# A minibinder against PAI 1 from Fructilactobacillus

The starting design is an 80-residue minibinder that lays its strands and loops against protease synthase and sporulation negative regulatory protein PAI 1 from Fructilactobacillus.

Target: MDTEIKKITDTPENVQKLHKMIVDTFWDTYRGSSADQNIADYLQDSYSSEQIATQLQQSNCAFYFIMKDGKVVGYMKLNFADAQTEAYNGDSVEIEKLYVLPSFKRQGLGRKLLEFAETTANQDHAEYLWLGVWCDNDKALAFYHEIGFKQTTTHTFDLGNDPQTDLVMVKKLQK

Starting binder: MTEADKQALAAAYRATGSDRPVRVRTTIDGRDVEADIELKPVLNPDGSKTGRLFYKIKAYDLSPSSGPALLRRNSYVEVD

In silico complex, binder last:
């Protein structure tokens, strides 16, 4: 099997690997959108190695690696219940992070992560999946529209002292 | 953070009498905690209002000497 999705457990090796992936992919996404210090502050406040280890121990959120031929090539974070970043009505699962390394894009790996998220959400008896996409991330917006997510409302997240707008996207799950 | 912890923070918010976001300080499991609390409408996923409210709670552990560490990005308890 050349592709595998595995839940990340709290080990020093996993924390280090996940931290590097989060930092690298966040910079790849947001460099130039705000001052470098705002981006660095956000990463330190929310995704230091200590913060990642803490989040890996929480029961209401989970991180996953996607592996291709034994190599980590992406990751995903799912939030459940009160670990979600917004409290929308109805039973839901949030995809807070979904990234595939640039050299591995266009191989269906993002779709495999989304299928895994849908399976997990259905097992959790959720009515819908939702996520926030940075409003200037046109490629991500197009990808989620193609998968069946619909844009609904907005919310704000802060890059340090620089508020950014996310577009909230929702996919209803069939029961 | 337990449901009892969240209810205590909501009560502390109510005690301020404020209708704006507030910062509350407390102790949770022996840790010095600071929480930002605001009252927000419960929305449907399409952005429409349900008519219900909740307390959105963001909590920090102040115990580390390196500065505040995020305990919980968000938690909620429904109003009433």
């Amino acid at each position: 099997m050349d592709t595998e999705i595995k839940k990340i457990t709290d080990t020093p090796e996993n924390v280090q690997k996940l931290h590097k992936m989060i930092v690298d992919t966040f910079w790849d996404t947001y460099r130039g959108s705000s001052a470098d210090q705002n981006i660095a502050d956000y990463l330190q406040d929310s995704y230091s190695s200590e913060q990642i280890a803490t989040q890996l121990q929480q029961s209401n959120c989970a991180f996953y690696f996607i592996m291709k031929d034994g190599k980590v090539v992406g990751y995903m974070k799912l939030n459940f219940a009160d670990a979600q970043t917004e409290a929308y009505n109805g039973d839901s699962v949030e995809i807070e992070k979904l990234y595939v390394l640039p050299s591995f894009k266009r191989q269906g790996l993002g779709r495999k992560l989304l299928e895994f998220a849908e399976t997990t959400a259905n097992q959790d008896h959720a009515e819908y999946l939702w996520l926030g996409v940075w409003c200037d991330n046109d490629k991500a917006l197009a990808f989620y529209h193609e998968i069946g997510f619909k844009q609904t409302t907005t919310h704000t997240f802060d890059l340090g002292n620089d508020p950014q707008t996310d577009l909230v996207m929702v996919k209803k799950l069939q029961k | 953070m337990t449901e009892a912890d969240k209810q205590a923070l909501a009560a502390a918010y109510r005690a301020t009498g404020s209708d704006r976001p507030v910062r509350v300080r407390t102790t949770i499991d022996g840790r010095d905690v600071e929480a930002d609390i605001e009252l927000k409408p419960v929305l449907n996923p399409d952005g429409s209002k349900t008519g219900r409210l909740f307390y959105k709670i963001k909590a920090y552990d102040l115990s580390p000497s390196s500065g505040p560490a995020l305990l919980r990005r968000n938690s909620y308890v429904e109003v009433d």

Most contacts fall on the target loop from Asp82 to Asn89. The binder's second strand runs alongside target Tyr88 and Asn89, the following turn reaches target Tyr128, Thr152 and Val170, and the fourth strand meets target Gln58, Asp82, Thr85 and Glu96. All structures and binding effects here are computed, not measured. Each mutant is made from, and compared with, the best design so far, called the template.

1. L43Y/N44Y/G47S. Binder Leu43 packs against target Tyr88 and pairs backbones with target Asn89, which binder Asn44 also hydrogen-bonds; binder Gly47 grazes target Thr153. The mutant is predicted to bind worse, and the starting design remains the template. No reliable placement emerges. Two aromatic rings may crowd this strand and turn, though the substitutions cannot be judged separately.

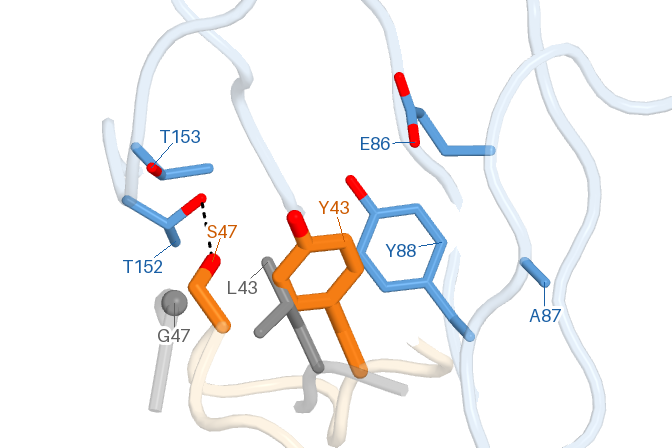
L43Y and G47S near target Tyr88, Thr152 and Thr153, with old side chains gray, new ones orange and target residues blue. In every panel, a dashed line is a polar contact in that particular model; the discussion ignores those that don't recur across predictions.

2. T50D/L70N. Binder Thr50 rests on target Asn89, while binder Leu70 only brushes target Gln51. Predicted affinity falls, and the pair is dropped. The binder's position becomes uncertain, so new contacts cannot be read. Both substitutions trade nonpolar surface for polar groups, which may cost packing.

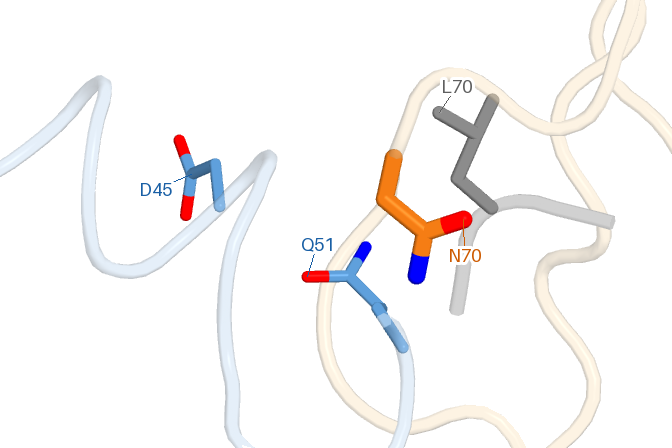
L70N with target Asp45 and Gln51.

3. K56V/L70N/R72F. Binder Lys56 lies at the fringe of target Thr85 and Glu86, binder Leu70 skims target Gln51, and binder Arg72 forms a salt bridge with target Asp82. Together the substitutions are predicted to impair binding and are discarded. There is no dependable docking to inspect, but removing two positive charges beside an acidic loop is a plausible cost.

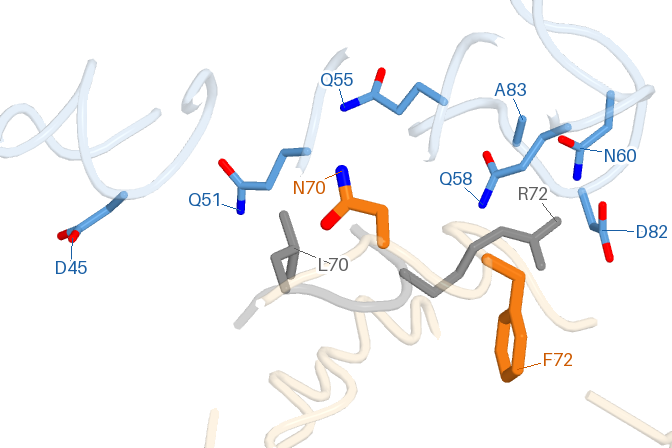
R72F and L70N with target Gln51, Gln55, Gln58 and Asp82.

4. P45D/D46I/R73L. Binder Pro45 sits against target Tyr128 and Val170, its backbone bonded to target Thr152, which binder Asp46 just reaches. Binder Arg73 pairs with target Glu96. The modelled interface deteriorates, leaving the template unchanged. The mutant finds no convincing placement. One suspect is aspartate at 45, which puts a charge where a rigid ring met nonpolar surface.

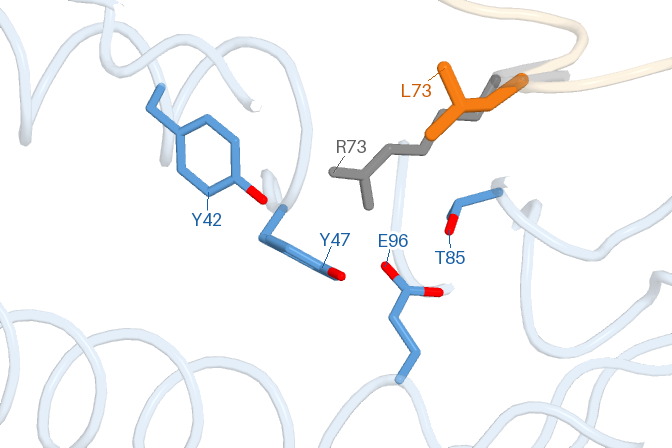
R73L near target Tyr42, Tyr47 and Glu96, with the mutant laid onto the template's pose.

5. D46L/R72L/R73N. Binder Asp46 has only marginal contact with target Thr152, whereas binder Arg72 and Arg73 form salt bridges to target Asp82 and Glu96. This combination is predicted to destabilize the complex and is set aside. Its docking is unresolved. Losing both ion pairs at once could be responsible, as could a greasy leucine in the turn.

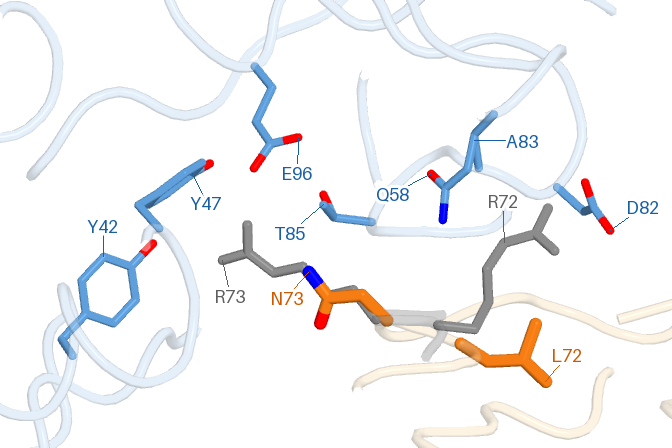
R73N and R72L near target Gln58, Asp82 and Glu96, with the mutant superposed on the template's pose.

6. R52Q/L70R. Binder Arg52 hydrogen-bonds to target Asn89, and binder Leu70 lightly touches target Gln51. The mutant is predicted to bind worse and is not kept. With no trustworthy arrangement, contacts offer no explanation. All three mutants with a polar residue at 70 have fared poorly, though each carries other changes.

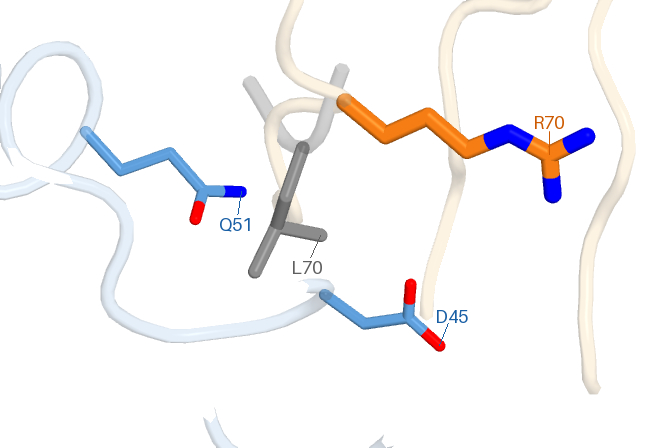
L70R beside target Asp45 and Gln51.

7. K6R/F54Y/R73F. Binder Lys6 pairs with target Asp82, binder Phe54 leans on target Ala87, and binder Arg73 pairs with target Glu96. Predicted affinity rises, and all three enter the template. Binder Arg6 preserves its salt bridge, while binder Tyr54 keeps the packing and adds hydrogen bonds to target Glu86 and the Ala87 backbone. Binder Lys40 also gains a salt bridge to target Glu86. A firmer hold on this loop may explain the gain, although no substitution is isolated. Binder Phe73 merely grazes target Gln58, so the ion pair with target Glu96 appears dispensable.

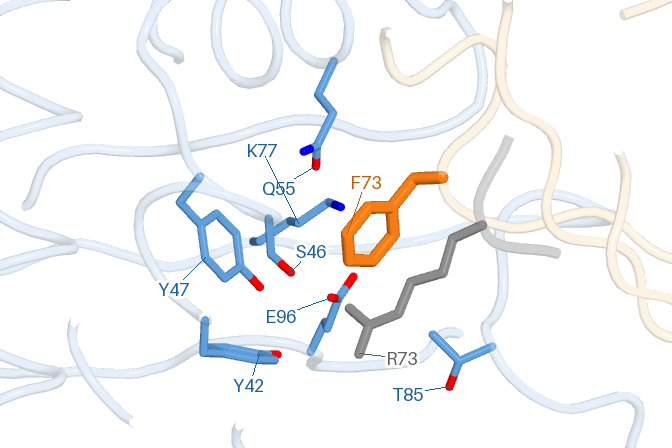
R73F among target Tyr42, Tyr47, Gln55, Thr85 and Glu96.

8. V42L/P68N. Binder Val42 packs against target Asn89; binder Pro68 makes no persistent contact. The modelled interface improves greatly, and both are carried forward. Binder Leu42 now spans target Ala87, Tyr88 and Asn89. Binder Asn68 only skims target Gln51, but nearby binder Ser66 gains a backbone bond to that residue and binder Asp61 settles on target Thr54. The backbone of binder Met1 bonds to target Asp82, while binder Tyr54 and Lys56 lose bonds to the target backbone. Leucine's longer reach and a loop freed from proline could both contribute.

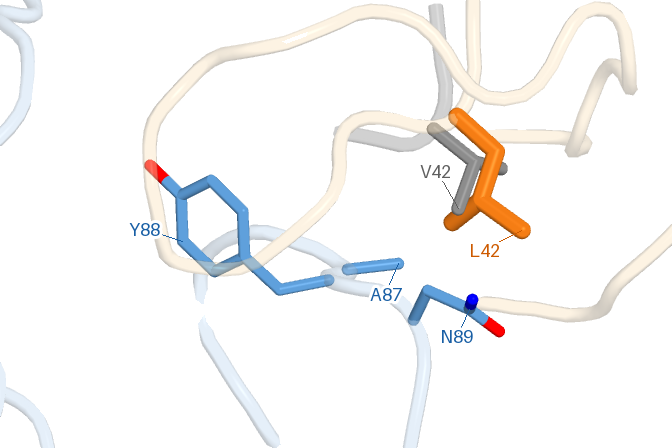
V42L against target Ala87, Tyr88 and Asn89.

9. R72Q. In the current template, binder Arg72 no longer pairs with target Asp82; it packs on target Thr85 and bonds through its backbone to target Gln58. The substitution is predicted to stabilize the complex and joins the template. Glutamine keeps both contacts. Binder Tyr54 and Lys56 now pack against target Glu86, and binder Asn74 against target Asp82, although binder Ser66 loses a backbone bond to target Thr54. A shorter, neutral side chain probably lets the neighbours seat more closely.

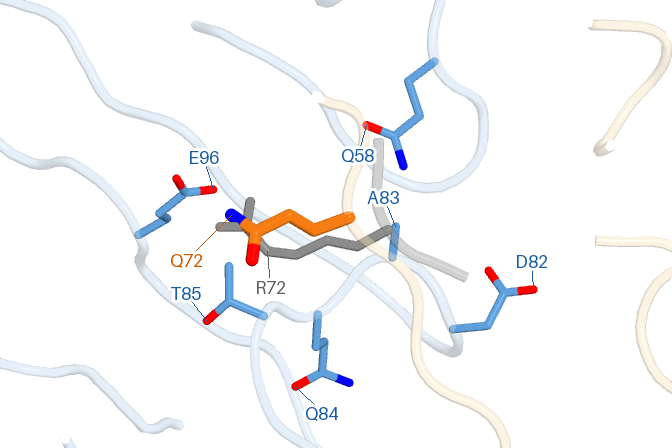
R72Q with target Gln58, Asp82 and Thr85.

10. K40R/N44E. Binder Lys40 forms a salt bridge with target Glu86, and binder Asn44 hydrogen-bonds to target Asn89. Predicted affinity falls, so neither is adopted. Both interactions survive, and binder Glu44 even adds packing on target Asn89. However, the three packing contacts gained with R72Q disappear. The larger side chains may hold the sheet slightly away from the target loop.

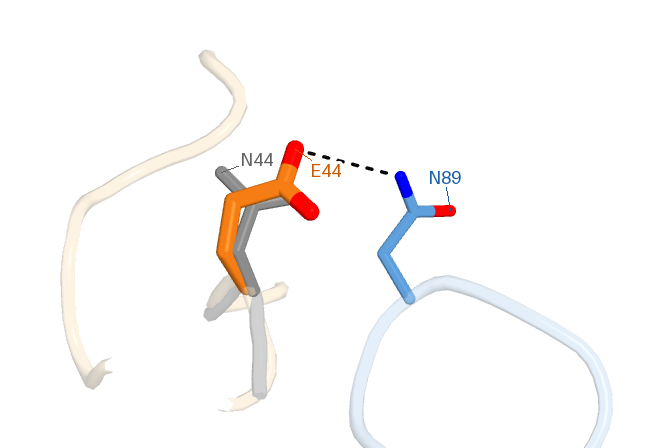
N44E beside target Asn89.

11. N44H/G47K/L71M. Binder Asn44 bonds to target Asn89, binder Gly47 brushes target Thr152 and Thr153, and binder Leu71 packs on target Gln55 and Gln58. The mutant is predicted to bind far worse, and the template stands. No credible docking remains. Asparagine and glycine often shape tight turns, so replacing both may distort this one, though the methionine could also contribute.

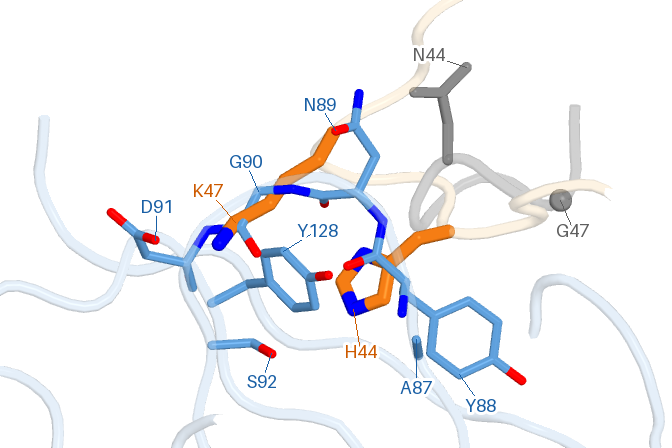
N44H and G47K near target Tyr88, Asn89 and Tyr128, with the mutant overlaid on the template's pose.

12. N68V. Binder Asn68 makes only glancing contact with target Gln51. The modelled interface deteriorates sharply, and asparagine stays. Valine finds no lasting partner and the binder shifts. Binder Lys56 regains its bond to the backbone of target Thr85, but binder Met1, Leu42 and Tyr54 lose contacts with target Asp82, Ala87 and Glu86, respectively. Position 68 probably acts through loop shape: asparagine allows backbone conformations that both valine and proline resist.

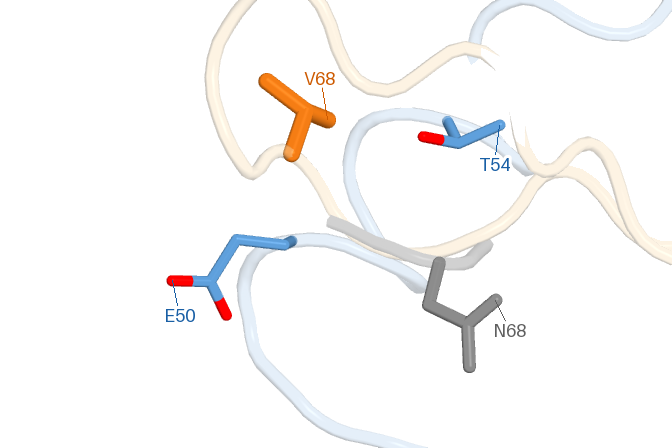
N68V near target Glu50 and Thr54, with the old binder laid onto the new pose.

13. Y54W. Binder Tyr54 hydrogen-bonds to target Glu86 and packs against both it and target Ala87. Predicted affinity is essentially unchanged, and the template keeps tyrosine. Tryptophan retains the packing without the hydrogen bond. Binder Asn74 gains a bond to the backbone of target Ala81, while binder Tyr76 loses its hold on target Ala87 and Tyr88. The hydroxyl thus seems replaceable, perhaps because the larger ring compensates.

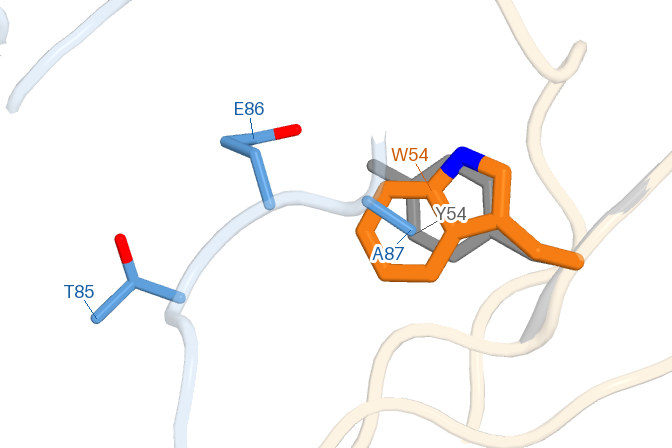
Y54W over target Thr85, Glu86 and Ala87.

14. D46T/G47Q/K56H. Binder Asp46 and Gly47 lie at the edge of target Thr152, the glycine also grazing target Thr153. Binder Lys56 packs and ion-pairs with target Glu86. The substitutions are predicted to impair binding severely and are not retained. The binder can no longer be placed with confidence. Shorter, mostly neutral histidine is unlikely to sustain the salt bridge, and the turn may again suffer without its glycine.

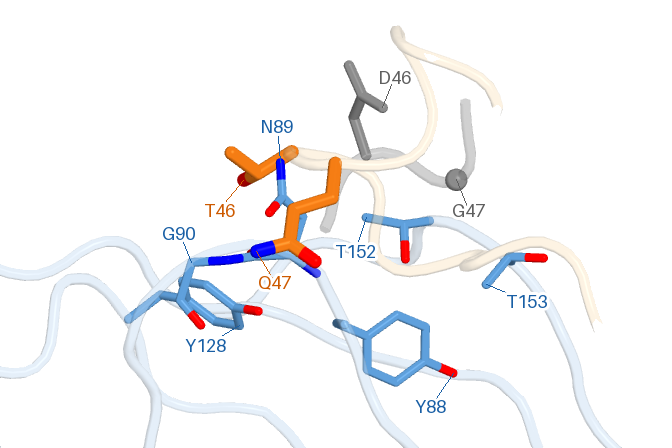
G47Q and D46T near target Tyr128, Thr152 and Thr153, with the mutant placed on the template's pose.

15. R31K/L43Y/S66A. Binder Arg31 hydrogen-bonds to target Gln57, and binder Leu43 packs on target Tyr88 while pairing backbones with target Asn89. Binder Ser66 packs on target Thr54 and shares a backbone bond with target Gln51. The mutant is predicted to destabilize the complex greatly and is dropped. Binder Lys31 has no steady partner, and binder Ala66 only grazes target Glu50. Binder Tyr43 keeps leucine's contacts, but binder Pro45 lets go of target Thr152 and Val170, and binder Met1 of target Asp82. Weakening at both ends of the interface probably explains the loss.

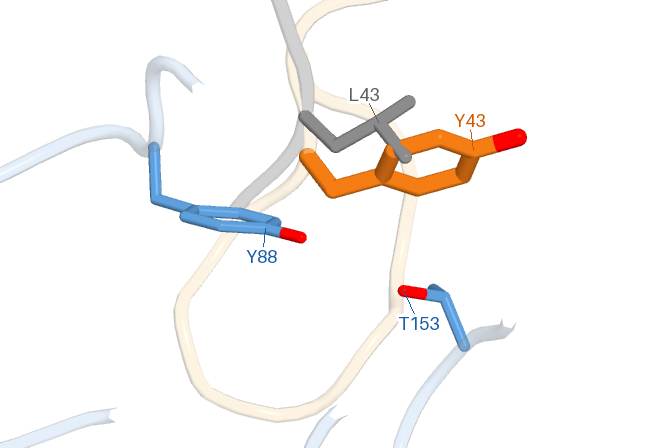
L43Y with target Tyr88 and Thr153.

The best design is mutant 9, carrying K6R/V42L/F54Y/P68N/R72Q/R73F. It docks confidently and is predicted to bind far better than the start.

Final binder: MTEADRQALAAAYRATGSDRPVRVRTTIDGRDVEADIELKPLLNPDGSKTGRLYYKIKAYDLSPSSGNALLQFNSYVEVD

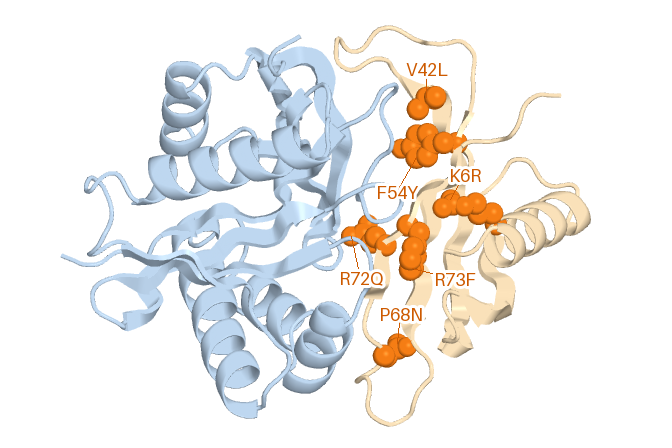
The final complex, with the target pale blue, the binder pale orange and side chains that differ from the start as orange spheres.

The predictions favor a binder that covers the target's Asp82 to Asn89 loop. Its acidic residues suit positive partners: binder Arg6 for target Asp82, and binder Lys40 and Lys56 for target Glu86. The rest suits leucines at binder positions 42 and 43, tyrosine or tryptophan at 54, and hydrogen bonds from binder Asn44, Asn74 and Tyr76. On one flank, binder Pro45 supplies nonpolar packing against target Tyr128 and Val170. On the other, target Gln51 to Gln58 is held by binder Arg31, Asp61 and residues 66 to 72, often through backbone bonds.

Single substitutions give the firmest guidance: the predictions prefer glutamine to arginine at binder position 72, and asparagine to valine at 68. Combined substitutions suggest, less certainly, avoiding larger residues at 44 and 47, tyrosine at 43, polar residues at 70, and loss of the charge at 56. Salt bridges from binder positions 72 and 73 appear unnecessary, while loop residues that scarcely touch the target can still govern the predicted fit.